# Reading a minibinder's interface with a DUF1499 protein

The target is a DUF1499 domain-containing protein from Gammaproteobacteria. Its binding site is built mostly from loops and is rich in leucine.

Target sequence: MPLLKLAGPRPKSLGVDDGQLARCPRAPKCVSSQATSRRHAIAPLPMRGSVQASMQRLVDLLLEWPEAELITEQPGYLHAEFTTSLLGFVDDVEFAPAPNENVIHVRSCSRLGYSDLGTNRSRVESIRDAYINTD

Starting minibinder, 93 residues: PLNLSEEELKAEIERLSRAILREIESFPDEDAGIYLTHRRPDGVVITRFLTKRELRHIAAFILANFAHPDFAPYLRRMYDILRALYRAIRRRR

Backbone model:
Amino acid sequence: MPLLKLAGPRPKSLGVDDGQLARCPRAPKCVSSQATSRRHAIAPLPMRGSVQASMQRLVDLLLEWPEAELITEQPGYLHAEFTTSLLGFVDDVEFAPAPNENVIHVRSCSRLGYSDLGTNRSRVESIRDAYINTD
Amino acid sequence: PLNLSEEELKAEIERLSRAILREIESFPDEDAGIYLTHRRPDGVVITRFLTKRELRHIAAFILANFAHPDFAPYLRRMYDILRALYRAIRRRR
Repeated sequence: MPLLKLAGPRPKSLGVDDGQLARCPRAPKCVSSQATSRRHAIAPLPMRGSVQASMQRLVDLLLEWPEAELITEQPGYLHAEFTTSLLGFVDDVEFAPAPNENVIHVRSCSRLGYSDLGTNRSRVESIRDAYINTD
Repeated sequence: PLNLSEEELKAEIERLSRAILREIESFPDEDAGIYLTHRRPDGVVITRFLTKRELRHIAAFILANFAHPDFAPYLRRMYDILRALYRAIRRRR
């Protein structure tokens, strides 16, 4: 149970439109595999089998992830809320498959504040590492 | 104090955050820590062990972000928790 509850409101900008996740805000609290700047760019997840199989692997992984709550599960889009254990800070993590690129695009963004102290990048890297090693 | 202005809260938050970062350097390792007992707004009393690593993260995060307008509604809560942490750290000595 966190010491504080710094959960901001769920952003209305979340989602996917024609394969595009929302742009990152300027502040260093967001990473996206569709961003090009060094501040925000991060590698996507690779496909592991069919699109459907890859997304199911990701769903199963997120359902067992301690800080994660799966909010939206649709063909072509996932959204999970990650709540930090100490401060109750909520980050939104979104995934959208891009079959033509053979990847799953990802965006991880803090709702509040200026800086996430690298948390969103570290989280996505951890998710990718775990996802690559699923059976 | 009960009647700190927003600017006084920000000043105290910065001061306490930096003081905590300095004080925890005397901890022998990253897993050393303190027990914090505090009351949440809903009245529940919580006792929690907080490591040097966790204390550094809390203080560093608050120091990096407290002045952002998003956190204006949270300044009193940030101040109260930092004050409680600082007292617990000093009591450890």

The site draws mainly on the target's N-terminal segment (M1 to G8), the loop from S85 to L87 with the nearby strand residue F89, and the loop from R111 to L117. Every structure and binding outcome here comes from computation rather than experiment.

Each round mutates the incumbent, the best binder so far, and compares the variant with it. Mutations carry forward only when the variant becomes the new incumbent.

## Helix 2 and the turn into helix 3

Round 1. Binder E54, in helix 2, rests against target L86. What happens with E54W?

Prediction: The variant underperforms in silico. Tryptophan only grazes target S85 and L86, and binder L50 loses its contact with target L3. A large hydrophobic ring might seem a natural partner for leucine, but here it apparently cannot settle against one.

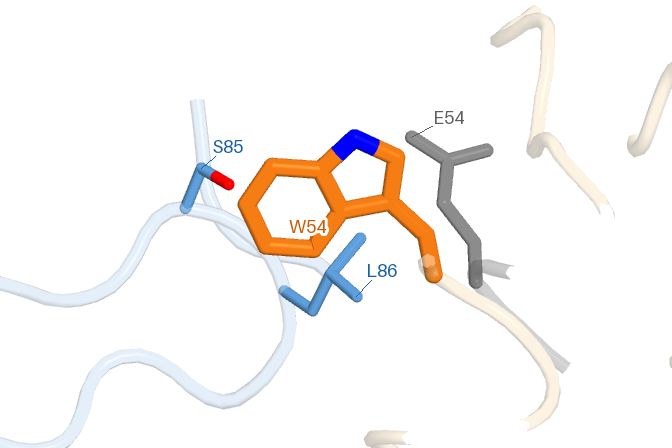
E54W beside target S85 and L86, with the old side chain gray, the new one orange and target residues blue. Here and below, any dashes link polar atoms that lie close in one sampled model; the text goes by what most predictions agree on, which may be fewer bonds.

Round 2. Binder A67, in the loop after helix 2, has no lasting contact with the target. What does A67P do?

Prediction: The ranking hardly moves. Proline brushes target Y114, while binder R40 lets go of target M1. The loop seems to accept a more constrained backbone without profiting from it.

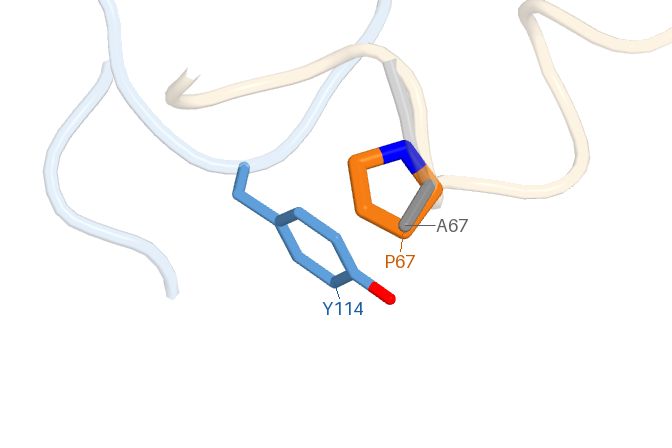
A67P with target Y114.

Round 3. Binder H68, in that loop, lies against target G113 and Y114, while binder Y74, in helix 3, meets target L6 and L112. How does H68W+Y74Q compare?

Prediction: It scores about level with the incumbent. W68 keeps the histidine's partners, and Q74 keeps target L6 but loses L112. Both mutations may be harmless, or their effects may cancel.

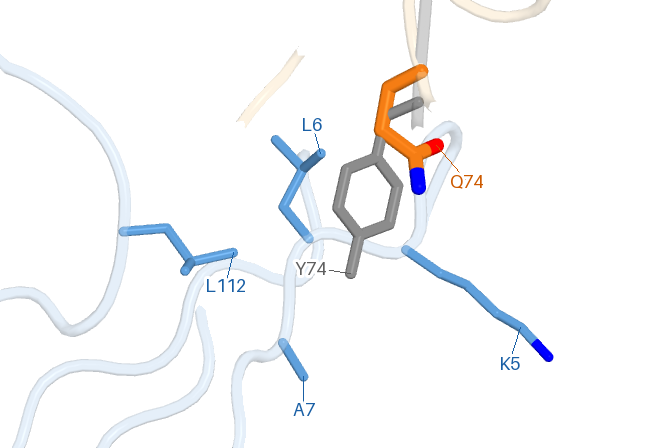
Y74Q near target K5, L6, A7 and L112.

Round 4. Binder D70, early in helix 3, touches target L112 and hydrogen-bonds to the backbone of target G113. What follows from D70I?

Prediction: The variant scores far below the incumbent. No reliable bound arrangement emerges, so there are no new contacts to read. An isoleucine side chain cannot form hydrogen bonds, which suggests that the aspartate's link to the backbone helps position the binder.

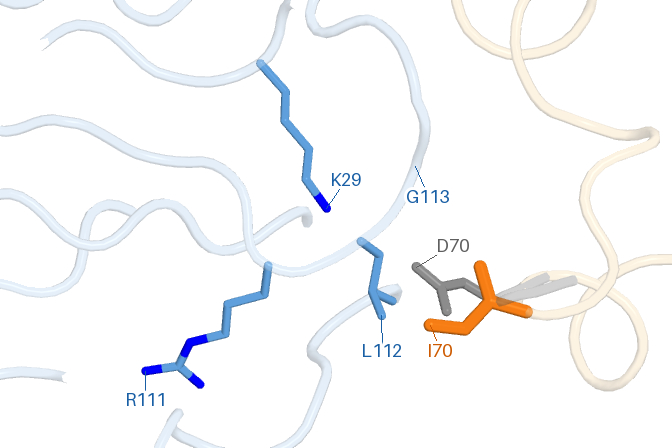
D70I with target K29, R111, L112 and G113.

## The face of helix 2 and the neighbouring strand

Round 5. Binder F61, in helix 2, sits against a hydrophobic patch formed by target L87, F89 and L117. How does F61W fare?

Prediction: It is predicted to bind worse. Tryptophan keeps those partners and also reaches target L6, so the contacts alone do not explain the loss. Its bulk may keep the surrounding surfaces from fitting comfortably.

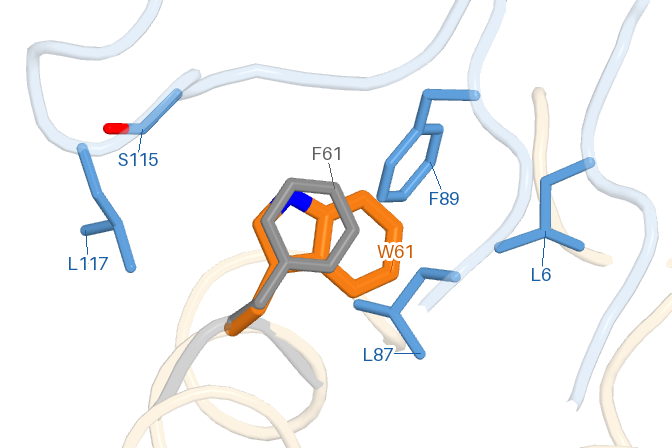
F61W among target L6, L87, F89, S115 and L117.

Round 6. With binder F61 still against target L87, F89 and L117, how does F61I fare?

Prediction: The predicted effect is large and positive, and F61I enters the incumbent. Isoleucine contacts target F89, D116 and L117, while binder I62 takes over the contact with target L87. A smaller aliphatic side chain probably lets the helix seat better than either aromatic ring does.

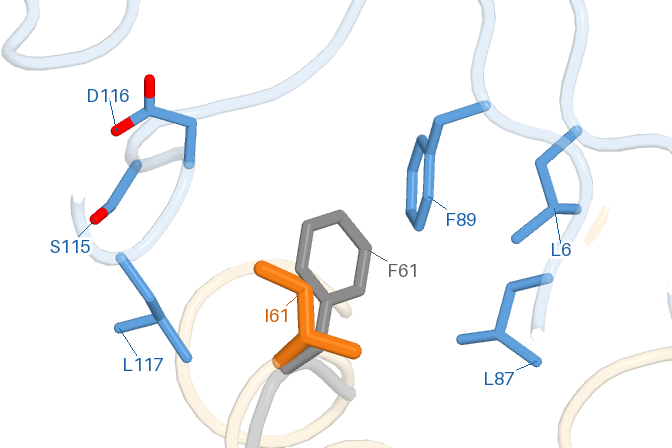
F61I among target L6, L87, F89, S115, D116 and L117.

Round 7. A helical turn away, binder I58 now touches target L86. What is the effect of I58Y?

Prediction: The variant underperforms by a wide margin in silico. Tyrosine hydrogen-bonds to target S85 and meets L86 and L87, and binder R77 gains target L4. However, binder E54 and H57 both lose target L86. The ring may win its own contacts by pushing its neighbours off the loop.

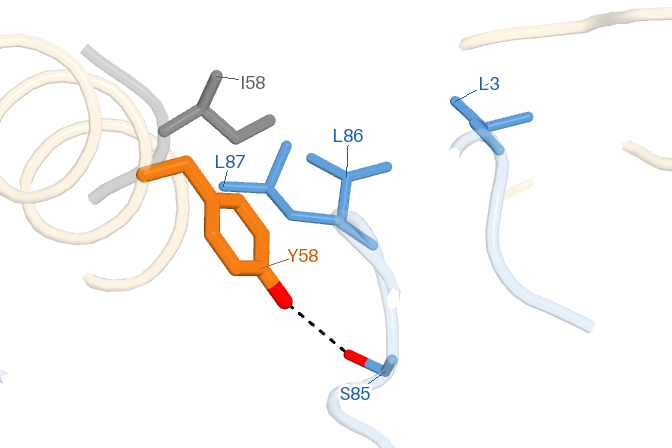
I58Y beside target L3, S85, L86 and L87.

Round 8. From strand 2, binder R48 hydrogen-bonds to the target backbone at M1 and S85. Where does R48I rank?

Prediction: It scores below the incumbent. Isoleucine leans on target L3 but makes neither hydrogen bond. Binder H57 also loses target L86, though binder R77 gains target L4. Arginine's length and hydrogen-bond donors probably matter because they bridge separate stretches of the target.

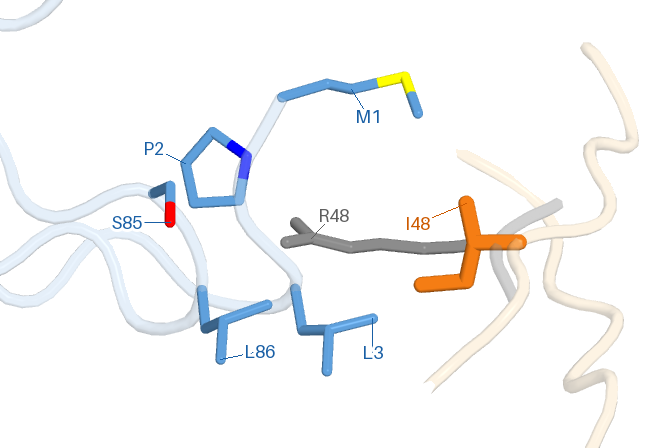
R48I with target M1, P2, L3, S85 and L86.

## Helix 3 and strand 2

Round 9. Binder R77, in helix 3, only skims target L4 and K5. What comes of R77P?

Prediction: The variant is predicted to bind better and becomes the incumbent. Proline makes only a glancing contact with target L4; elsewhere, binder L36 gains target L3 and binder I81 loses target L4. These contacts offer no clear explanation. Proline usually disturbs a helix, so a local reshaping may help, as might removing a positive charge near target K5.

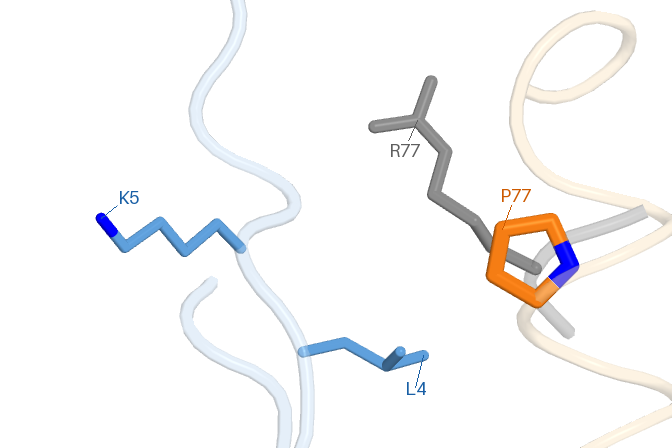
R77P near target L4 and K5.

Round 10. Binder T47, in strand 2, has no stable partner on the target. Does T47H change anything?

Prediction: The mutation is predicted to be harmless, with no gain. Histidine finds no steady partner either, presumably because this side of the strand faces away from the target.

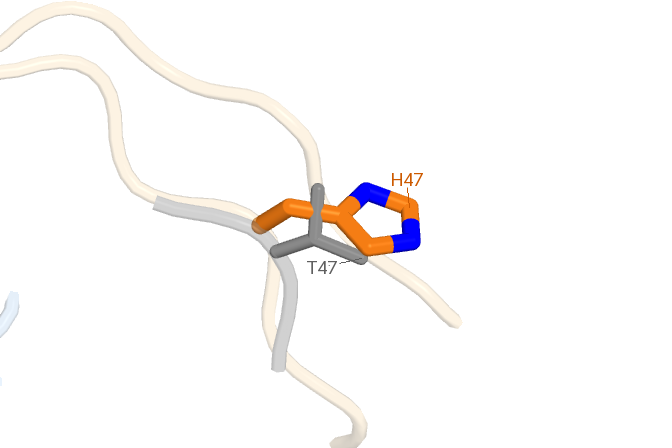
T47H, with no target residue close enough to be drawn.

Round 11. In helix 3, binder F71 contacts target F89, L112 and G113, and binder I81 contacts target L3. What does F71M+I81L bring?

Prediction: The pair outperforms the incumbent in silico, and both mutations carry forward. M71 retains target F89 and L112, and L81 reaches both target L3 and L4. Binder N65 now touches target G113, and binder Y74 hydrogen-bonds to the backbone of target G8. Flexible methionine and differently branched leucine may let the helix fit more closely, but neither can be credited alone.

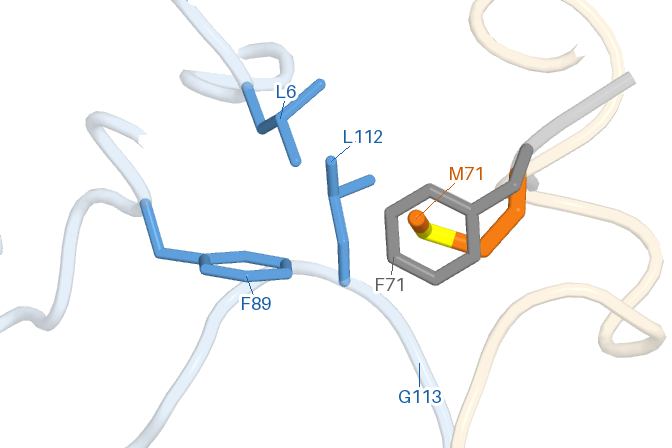
F71M among target L6, F89, L112 and G113.

## Around the target's leucines

Round 12. Binder I58 now lies against both target L86 and L87. How does its isomer do, in I58L?

Prediction: The predicted effect is neutral. Leucine keeps target L87 and gives up L86, while binder P77 gains firmer contact with target L4. Set beside the tyrosine result, this suggests that size matters more here than branching.

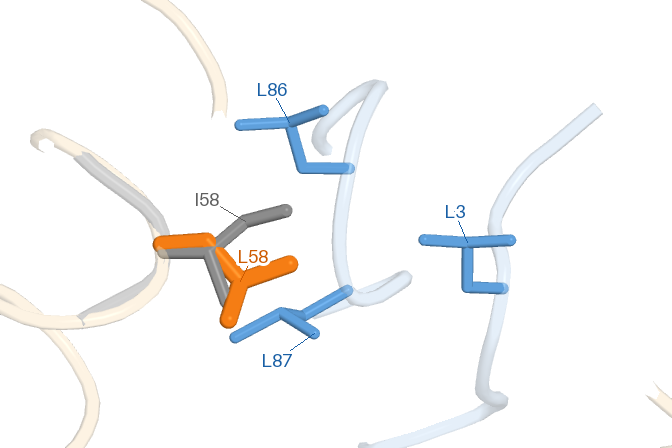
I58L beside target L3, L86 and L87.

Round 13. Binder H68 touches target G113 and Y114, and binder L81 touches target L3 and L4. What should we expect of H68I+L81Y?

Prediction: The pair is predicted to be very harmful. I68 keeps the same partners and Y81 adds target L87, but other contacts disappear: binder L36 with target L3, binder I58 with target L87, and binder I61 with target F89. The tyrosine may wedge the surfaces apart, although a cost from H68I cannot be excluded.

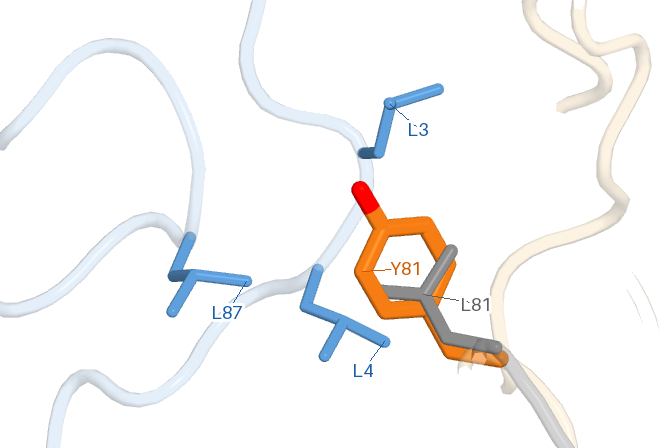
L81Y with target L3, L4 and L87.

Round 14. Binder H38, in strand 1, lightly brushes target L3 and L4, while binder I61 meets target F89, D116 and L117. Where does H38F+I61M land?

Prediction: It roughly ties with the incumbent. F38 settles against target L4, and M61 adds target L87 to the isoleucine's partners, but binder R48 loses target L3. Position 61 appears to accept another aliphatic side chain, though the paired mutation could mask a difference.

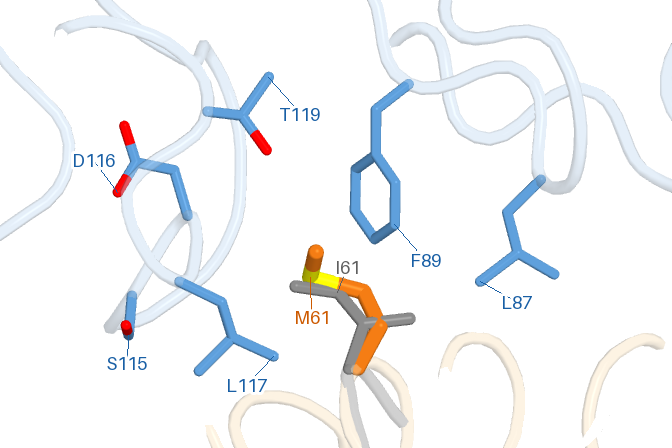
I61M among target L87, F89, S115, D116, L117 and T119.

Round 15. Binder Y74 lies across target L6 and L112 and hydrogen-bonds to the backbone of target G8. What happens with Y74A?

Prediction: The variant is predicted to bind about as well. Alanine scarcely reaches target L6, the tyrosine's other interactions vanish, and binder I61 loses target F89. The contacts do not explain this tolerance, but it agrees with the neutral round that included Y74Q.

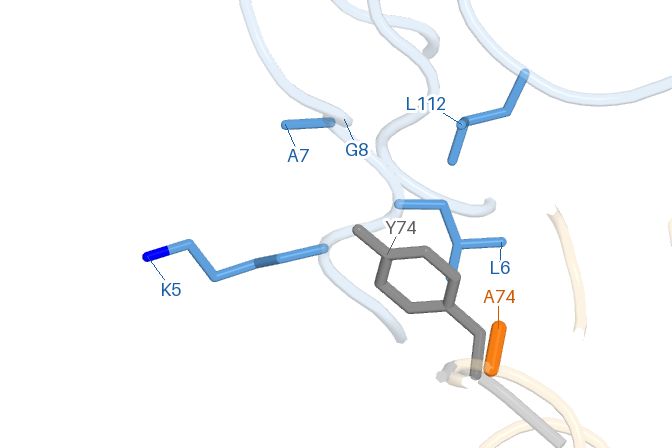
Y74A near target K5, L6, A7, G8 and L112.

Round 16. Binder H38 grazes target L3 and L4, and binder M71 rests on target F89 and L112. How does H38Q+M71F compare?

Prediction: The predicted effect is negative. Q38 only skims target L3, F71 regains target G113, and binder M78 picks up target L6. Meanwhile, binder L36 loses target L3, and binder R40 loses target L3 and L4. A looser hold on the N-terminal segment is a plausible cause, and either mutation could be responsible.

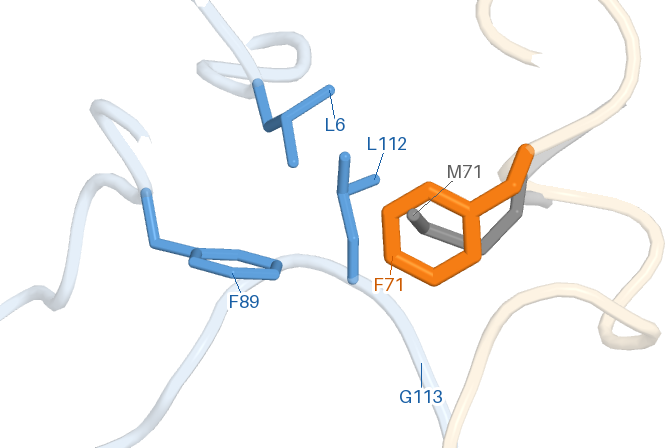
M71F among target L6, F89, L112 and G113.

## The middle of helix 2

Round 17. Binder H57 leans against target L86. What does a negative charge do here, in H57E?

Prediction: It makes little difference in silico. Glutamate keeps target L86, while binder R48 loses target L3. The carbon portion of either side chain probably suffices to cover the leucine.

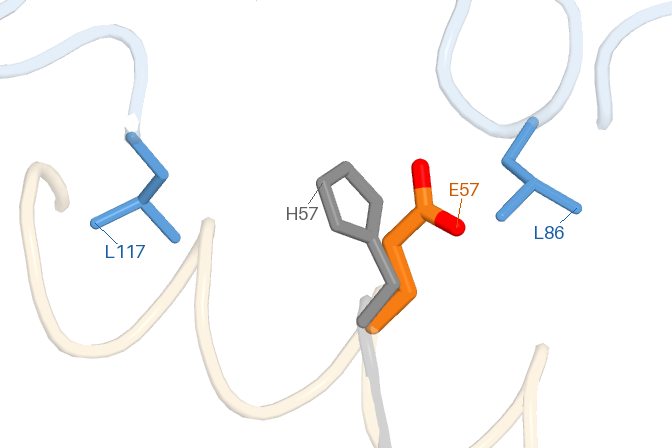
H57E with target L86 and L117.

Round 18. Binder I61 contacts target F89, D116 and L117. What is the effect of removing one carbon with I61V?

Prediction: The variant scores about the same, so the incumbent stays. Valine keeps target F89 and L117 and loses D116. That suggests the hydrophobic partners are the ones that count, and a compact side chain can reach them.

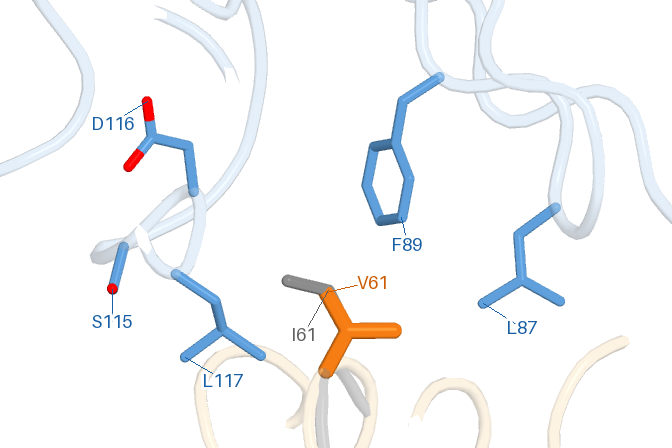
I61V among target L87, F89, S115, D116 and L117.

## The interface as a whole

The best design overall carries F61I+F71M+R77P+I81L. It is predicted to bind far better than the start, and its interface is modelled with confidence.

Final sequence: PLNLSEEELKAEIERLSRAILREIESFPDEDAGIYLTHRRPDGVVITRFLTKRELRHIAAIILANFAHPDMAPYLRPMYDLLRALYRAIRRRR

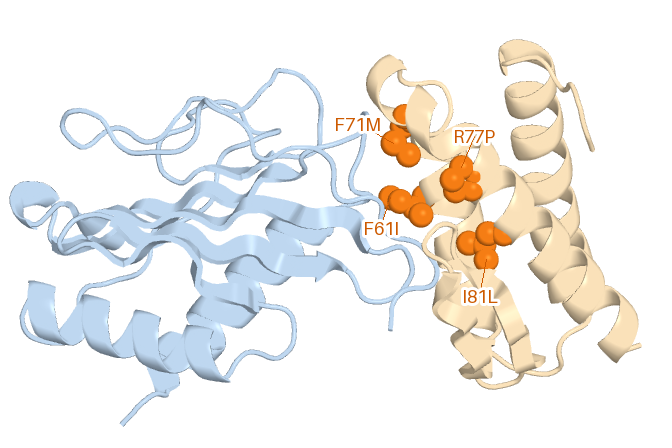
The final complex, with the target pale blue, the binder pale orange and the side chains that differ from the start as orange spheres.

What does this target want from a binder? The predictions favor modestly sized aliphatic side chains against its hydrophobic patches. The clearest case is binder position 61, facing target F89 and L117, where isoleucine or valine is preferred to an aromatic ring. Binder position 58 suits isoleucine or leucine beside target L87. In binder helix 3, M71 against target F89 and L112 and L81 against target L3 and L4 are favored as a pair. Proline is favored over arginine at binder position 77, for uncertain reasons.

The predictions also favor keeping polar side chains that reach the target's backbone: binder R48 for target M1 and S85, and binder D70 for target G113. Binder N65 makes similar bonds to target Y114 and S115, as does binder R40 to target P2, though neither is varied here. Binder positions 47, 57, 67 and 74 tolerate the substitutions tried.

The changes to avoid, by these predictions, are hydrophobic replacements such as isoleucine at binder positions 48 and 70, and large rings at 54, 58, 61 and possibly 81. A bulky side chain can touch more of this target while costing its neighbours their contacts, so each mutation is best judged across the whole interface.